# Fitting a minibinder to a charged surface on a Vibrio protein

How does a small helical protein grip a surface where arginines and lysines lie among tyrosine rings and exposed backbone? Water already solvates charged and polar groups well, so a binder that covers them has to offer something in return. That is the problem this site on a DUF2799 domain-containing protein from Vibrio poses for an 83-residue minibinder.

Target: MKWKVLLFSFALVGCSSQITPMLSDDVDAWQSYGEQRASDGYIVQSEKKLLAYAISGEVTSEQYQAYLNGYQLGKEEYCQQDARMLGRLGKPYRGICNDIDPFFQSDYDNAYRLW

Starting binder: SRLSARELAKQAVQLLQQEDMDVDDELAEQILAIIERVLQNPDMSVAAAIAAQRQRMTEEQRQKYENQFNILKFFLRQWRRAQ

In silico complex, binder last:
Amino acid sequence: MKWKVLLFSFALVGCSSQITPMLSDDVDAWQSYGEQRASDGYIVQSEKKLLAYAISGEVTSEQYQAYLNGYQLGKEEYCQQDARMLGRLGKPYRGICNDIDPFFQSDYDNAYRLW
Amino acid sequence: SRLSARELAKQAVQLLQQEDMDVDDELAEQILAIIERVLQNPDMSVAAAIAAQRQRMTEEQRQKYENQFNILKFFLRQWRRAQ
Repeated sequence: MKWKVLLFSFALVGCSSQITPMLSDDVDAWQSYGEQRASDGYIVQSEKKLLAYAISGEVTSEQYQAYLNGYQLGKEEYCQQDARMLGRLGKPYRGICNDIDPFFQSDYDNAYRLW
Repeated sequence: SRLSARELAKQAVQLLQQEDMDVDDELAEQILAIIERVLQNPDMSVAAAIAAQRQRMTEEQRQKYENQFNILKFFLRQWRRAQ
């Protein structure tokens, strides 16, 4: 079945460190990564998770704060989109807008129902 | 293809972990229960199966797993469409 192959491929990609983001010590890189992650609709990552992405092998408080600031900016941008369009296109929604837009989830679910 | 509830649950857990989402033992049990319901009831929507299980939880639990249930719903809908 195609799903077994697809899920196995996703697992292999997720297990490959070669695809893992590599973040320099530049604070701006951390902010840009956080913004991109939220703009793509993914959940916020813990400092522990980000340790594996740091080229230096450590995550400073300034780097993690920059990541969180960027994430918040990207989240505000992502959550301005039309939730009905996101659902109509069959795209995943991870729930990241539910704390700032009380209608996002229901608008998404109603449009996604057509799938 | 033939896919057991346990194998599908394992795939769902792996996907959630790839999304950097926490999967504790309680959530893993809930995922398996939802999948068993979906497999045993082909006329029941994935959304209904998840909603039924969420009704058995506290509000704190529903909030704790909100992101996980969103991705689980998406995964199971995609899986069912591929059948």

All structures and binding effects here come from computation, not measurement. Each mutant is made from the working design, the best binder so far, and compared with it.

## The end of helix 1 and the face of helix 4

At the start, binder residues Glu19, Asp20 and Met21, where helix 1 runs into a loop, meet a target patch that includes Arg37, Tyr42, Ile43 and Arg94. Helix 4 supplies the remaining contacts.

Q: Does combining E19N, R77Q and W79Y sacrifice predicted binding strength?

A: Yes, a great deal. Binder Glu19 normally forms a salt bridge with target Arg94, binder Arg77 rests on target Tyr112, and binder Trp79 has no steady partner. The mutant cannot be placed reliably on the target, and any of the three changes could be responsible.

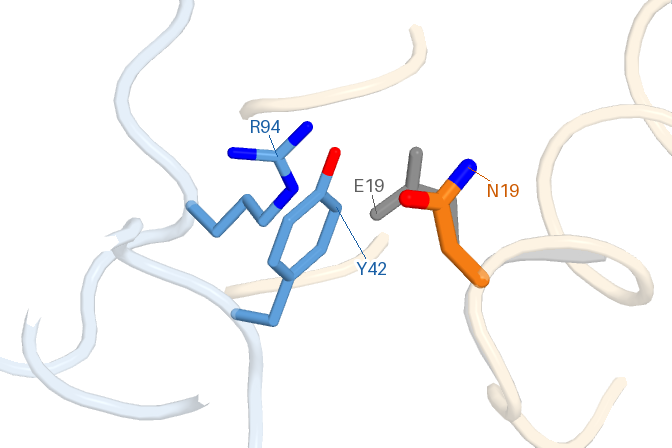
E19N beside target Tyr42 and Arg94, overlaid on the working design's pose, with the old side chain gray, the new one orange and target residues blue. Only one of the repeated predictions is pictured each time, with dashes for its possible hydrogen bonds; the description keeps to bonds found in a majority of the models.

Q: Does the E19N, E59A mutant show enhanced predicted affinity over the working design?

A: No, it is greatly diminished, again with no dependable binding mode. Binder Glu59 has no lasting target contact, so suspicion falls on E19N, which leaves a shorter, uncharged side chain to face target Arg94.

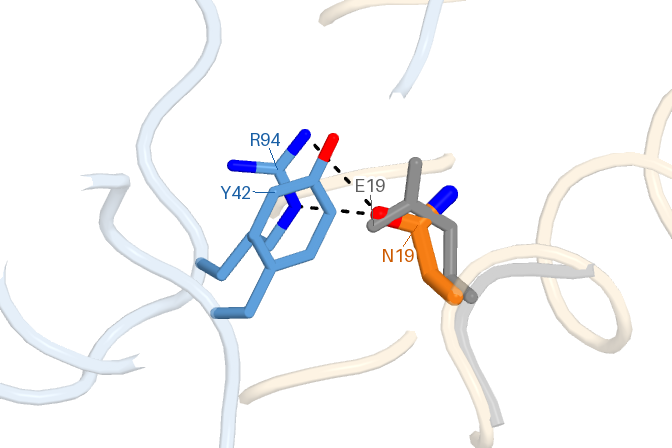
E19N with target Tyr42 and Arg94.

Q: How do S1V and R81E change computed affinity?

A: They probably lower it. Binder position 1 makes no steady contact either way, and Glu81 lies against target Trp115 as the arginine does. The binder shifts, but these contacts do not explain the loss.

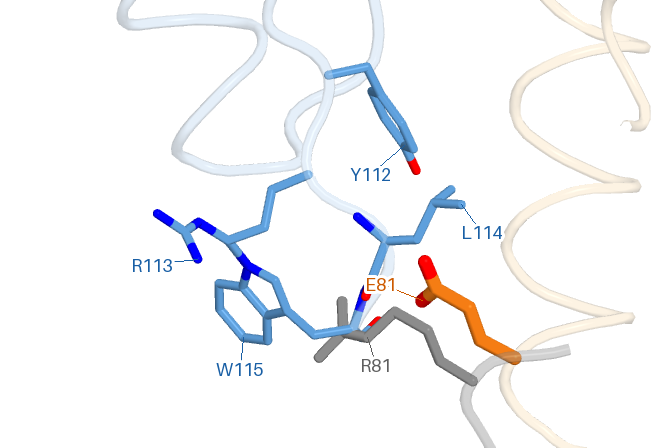
R81E near target Tyr112, Arg113 and Trp115.

Q: Do E19Y and Q83W sacrifice modelled binding strength?

A: Yes, severely, and no convincing complex emerges. Binder Gln83 has no regular partner, while Glu19 touches target Tyr42 as well as Arg94. A tyrosine ring offers surface but no negative charge, which may be the problem.

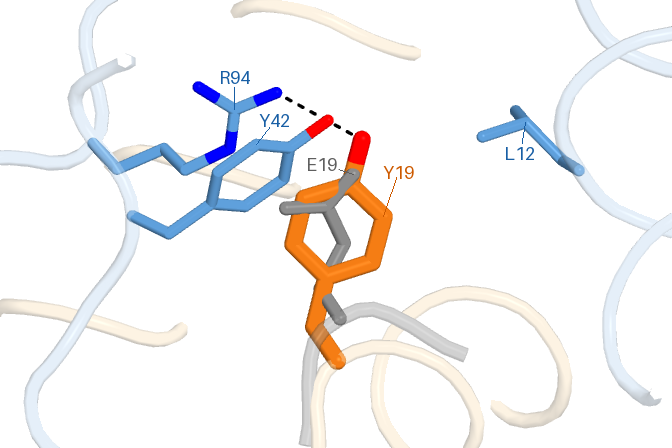
E19Y with target Leu12, Tyr42 and Arg94.

Q: Is the D20E, F74R mutant expected to show enhanced affinity?

A: No, expected affinity is diminished, and the binder sits differently. Its Asp20 pairs with target Arg37 and Lys49 and hydrogen-bonds to Gln45; the longer glutamate keeps only Arg37 of these and leans on Tyr42. Binder Phe74 covers target Lys91, Pro92 and Tyr112; arginine leaves the first two and reaches Trp115 and the Gly90 backbone. Either trade could account for the decline.

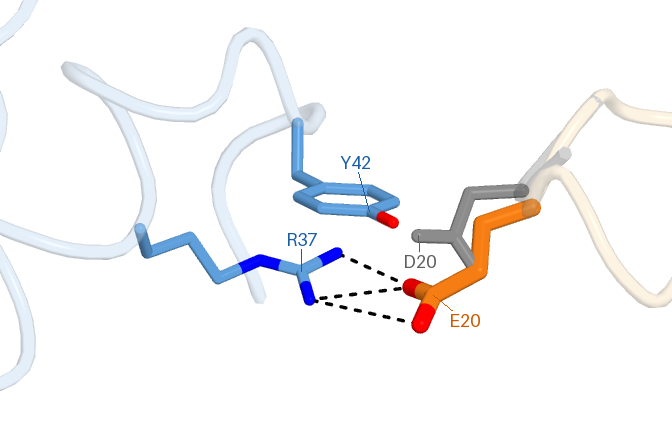
D20E near target Arg37 and Tyr42, with the old binder overlaid on the new pose.

## Along helix 4, from target Asn98 to Arg113

Q: How do Q18I, E66T and N70Q change predicted affinity?

A: They probably lower it sharply. Binder Thr66 only grazes target Asn98, losing the hydrogen bond that glutamate makes. Binder Gln70 keeps the asparagine's contacts with target Arg94 and Gln105, and position 18 stays unengaged. The lost bond is a plausible cause, and a new one from binder Gln78 to target Tyr112 does not rescue the mutant.

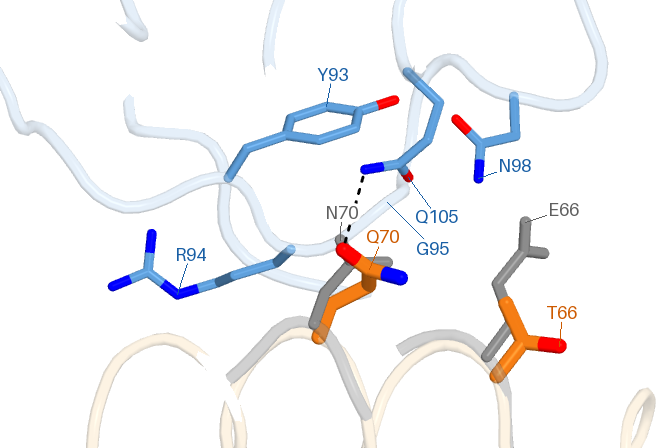
N70Q and E66T near target Arg94, Asn98 and Gln105.

Q: Do N70S, K73Q and Q78E sacrifice computed binding strength?

A: No, computed strength improves greatly, and this becomes the working design. Where binder Gln78 only brushes target Tyr112, Glu78 hydrogen-bonds to it and forms a salt bridge with Arg113. Binder Ser70 keeps the same partners with a smaller side chain, and Gln73 swaps a salt bridge to target Asp109 for a hydrogen bond.

Elsewhere, binder Arg77 picks up a salt bridge to Asp109, binder Asn67 bonds to the target's Gly95 backbone, and binder Arg81 comes close to the like-charged Arg113. The new acid is an attractive explanation, but the three changes share the credit.

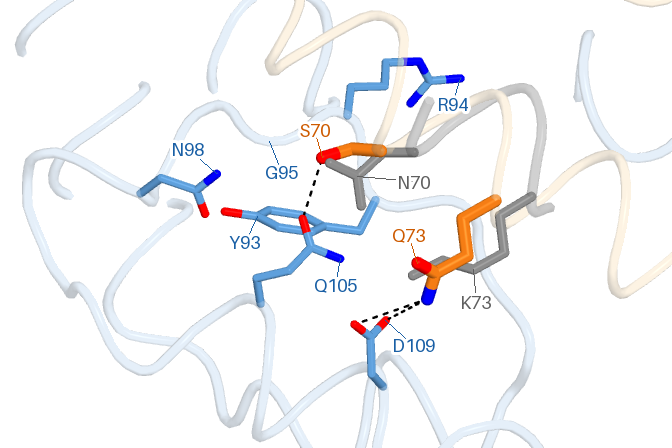
N70S and K73Q near target Arg94, Gln105 and Asp109.

Q: Does the E19D, E78M mutant show enhanced modelled affinity?

A: No, it falls steeply. Binder Met78 loses the glutamate's bonds to target Tyr112 and Arg113. Binder Asp19 still pairs with target Arg94 and adds a backbone hydrogen bond to Arg37, but neighboring Asp20 loses its salt bridge to that arginine. Both ends of the interface may suffer.

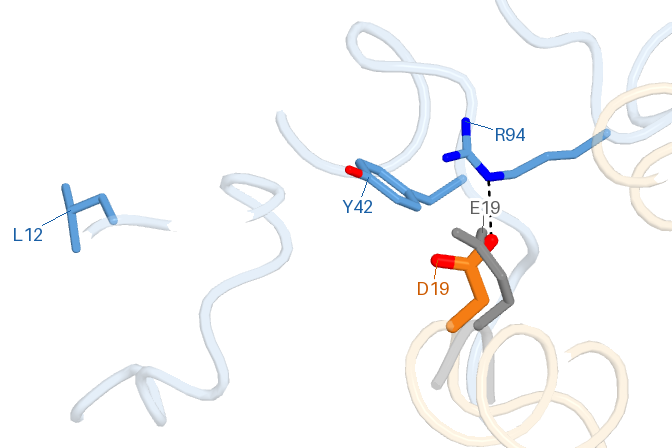
E19D with target Leu12, Tyr42 and Arg94.

Q: How do F74W and R77Q change predicted affinity?

A: They probably raise it, and both join the working design. Like phenylalanine, binder Trp74 lies against target Pro92 and Tyr112. It gives up Leu12 and Lys91, but its ring NH can donate a hydrogen bond, here to the Gly90 backbone. The binder shifts, bringing its Ile71 onto Pro92. Binder Gln77 stays on Tyr112 without arginine's bonds to Asp109, so those appear dispensable.

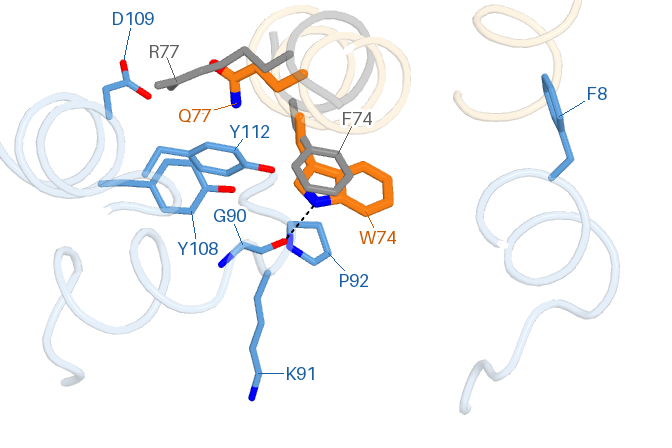
F74W and R77Q near target Gly90, Pro92, Asp109 and Tyr112.

## Around the target's Arg94 loop and Tyr112

Q: Do N67H, Q77R and W79Y sacrifice expected binding strength?

A: Yes, they do. Binder Asn67 hydrogen-bonds to the backbone of target Arg94 and Gly95, whereas histidine keeps only the Arg94 bond. Binder Glu66 also stops packing against target Asn98. These losses may outweigh binder Arg77 regaining target Asp109 and binder Tyr79 finding target Trp3.

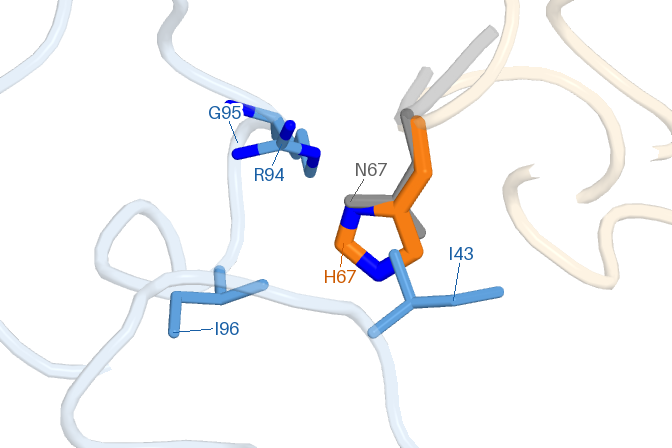
N67H near target Ile43, Arg94 and Gly95.

Q: Does the S70E, W74I, E78L mutant show enhanced computed affinity?

A: No, it is much diminished, and the binder's placement becomes uncertain. Isoleucine cannot supply tryptophan's hydrogen bond to target Gly90, leucine cannot pair with target Arg113, and glutamate may crowd the serine's site.

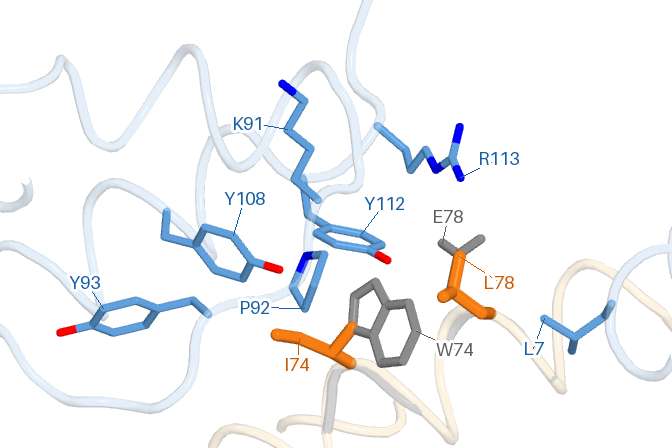
W74I and E78L overlaid on the working design's pose, near target Pro92, Tyr112 and Arg113.

Q: How do L3A and E19Q change modelled affinity?

A: They probably lower it by a wide margin. Binder position 3 has no steady contact before or after. Binder Gln19 hydrogen-bonds to target Arg94, but the salt bridge and the Tyr42 contact vanish and the pose moves. Since glutamine is nearly glutamate's size, this suggests that the charge itself matters.

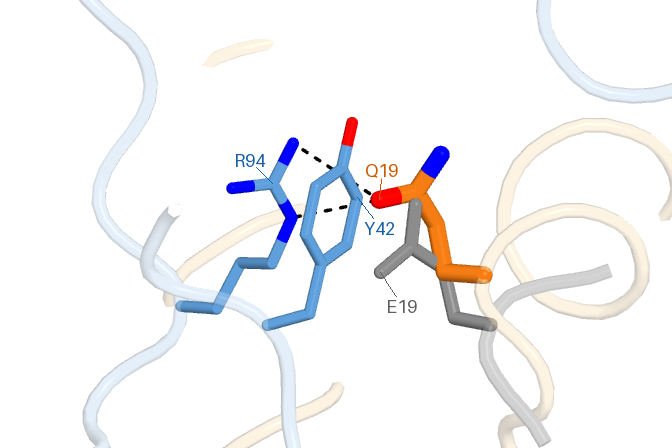
E19Q with target Tyr42 and Arg94.

Q: Do L3P, Q77E and A82W sacrifice predicted binding strength?

A: Yes, predicted strength drops. Binder Pro3 stays unengaged, and Glu77 rests on target Tyr112 as glutamine does. The pose shifts, and binder Trp82 reaches target Trp3 and Leu6, which alanine does not. Other contacts also appear near the target's N-terminus, leaving no obvious reason for the drop.

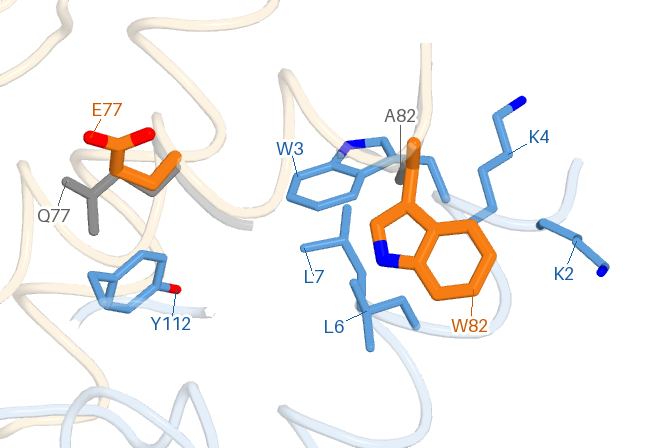
A82W and Q77E near target Trp3, Leu6 and Tyr112.

Q: Is the S70D, W74R, A82D mutant expected to show enhanced affinity?

A: No, expected affinity is far lower, with no trustworthy structure to inspect. Arginine replaces the ring covering target Pro92 with a positive charge near Lys91, which could be costly. The acids at binder positions 70, beside target Gln105, and 82, previously without a partner, may contribute too.

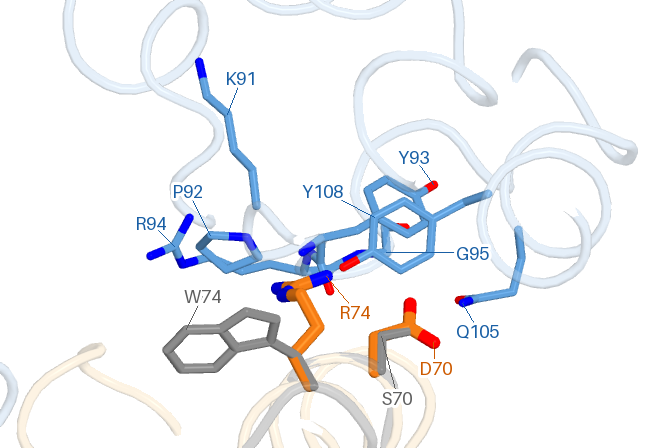
W74R and S70D overlaid on the working design's pose, near target Lys91, Pro92, Arg94 and Gln105.

Q: How do E66D, Q77E and E78A change computed affinity?

A: They probably lower it greatly. Binder Asp66 keeps the hydrogen bond to target Asn98 but not the packing, and binder Glu77 stays on Tyr112. Binder Ala78 loses the bonds to target Tyr112 and Arg113, making it the likeliest cause. Binder Arg81 also leaves Arg113.

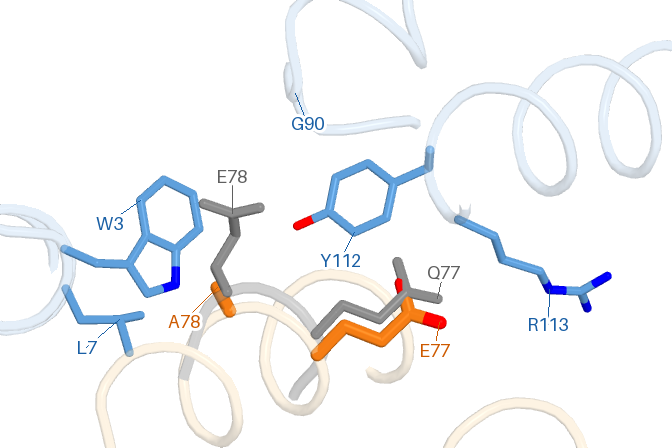
E78A and Q77E near target Leu7, Tyr112 and Arg113.

Q: Do Q11M, W74K and E78L sacrifice modelled binding strength?

A: Yes, heavily, and the binder finds no well-defined position. Its Gln11 has no steady partner, so the likelier cause is losing both the ring on target Pro92 and the acid facing target Arg113.

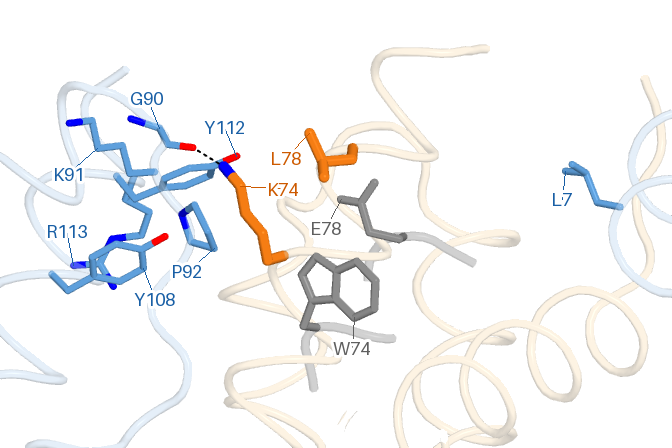
W74K and E78L near target Gly90, Pro92, Tyr112 and Arg113.

## The whole interface

The best design carries N70S, K73Q, F74W, R77Q and Q78E. It is predicted to bind far better than the start, with a confidently modelled interface.

Final binder: SRLSARELAKQAVQLLQQEDMDVDDELAEQILAIIERVLQNPDMSVAAAIAAQRQRMTEEQRQKYENQFSILQWFLQEWRRAQ

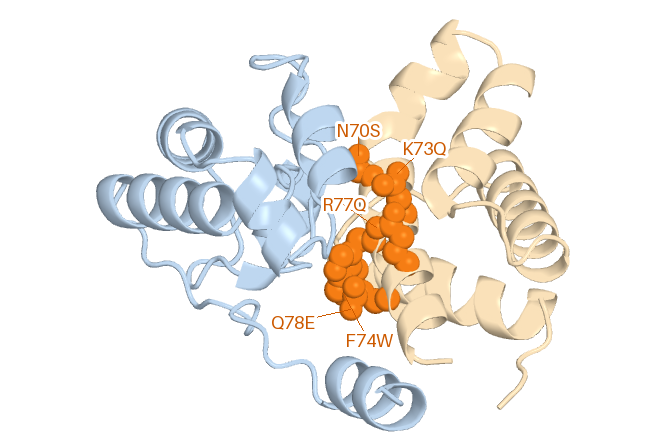
The final complex, with the target pale blue, the binder pale orange and side chains that differ from the start as orange spheres.

The predictions favor acids at both ends of the binder's interface: Glu19 for target Arg94, Asp20 for target Arg37 and Lys49, and Glu78 for target Tyr112 and Arg113. Length may matter alongside charge, since the mutants carrying E19D or D20E fare worse.

Between them, the predictions favor an aromatic ring at binder position 74, with tryptophan both covering target Pro92 and bonding to Gly90. The best design lines the rest of this helix face mostly with polar side chains: Glu66 for target Asn98, Asn67 for the loop backbone, a small Ser70, and neutral Gln73 and Gln77. Binder Met21 and Ile71 add nonpolar packing, though neither is varied.

Because the changes come in groups, these preferences are inferences. They argue against neutralizing binder positions 19 or 78, putting a basic or aliphatic residue at 74, or assuming that extra contacts with the target's N-terminus will help.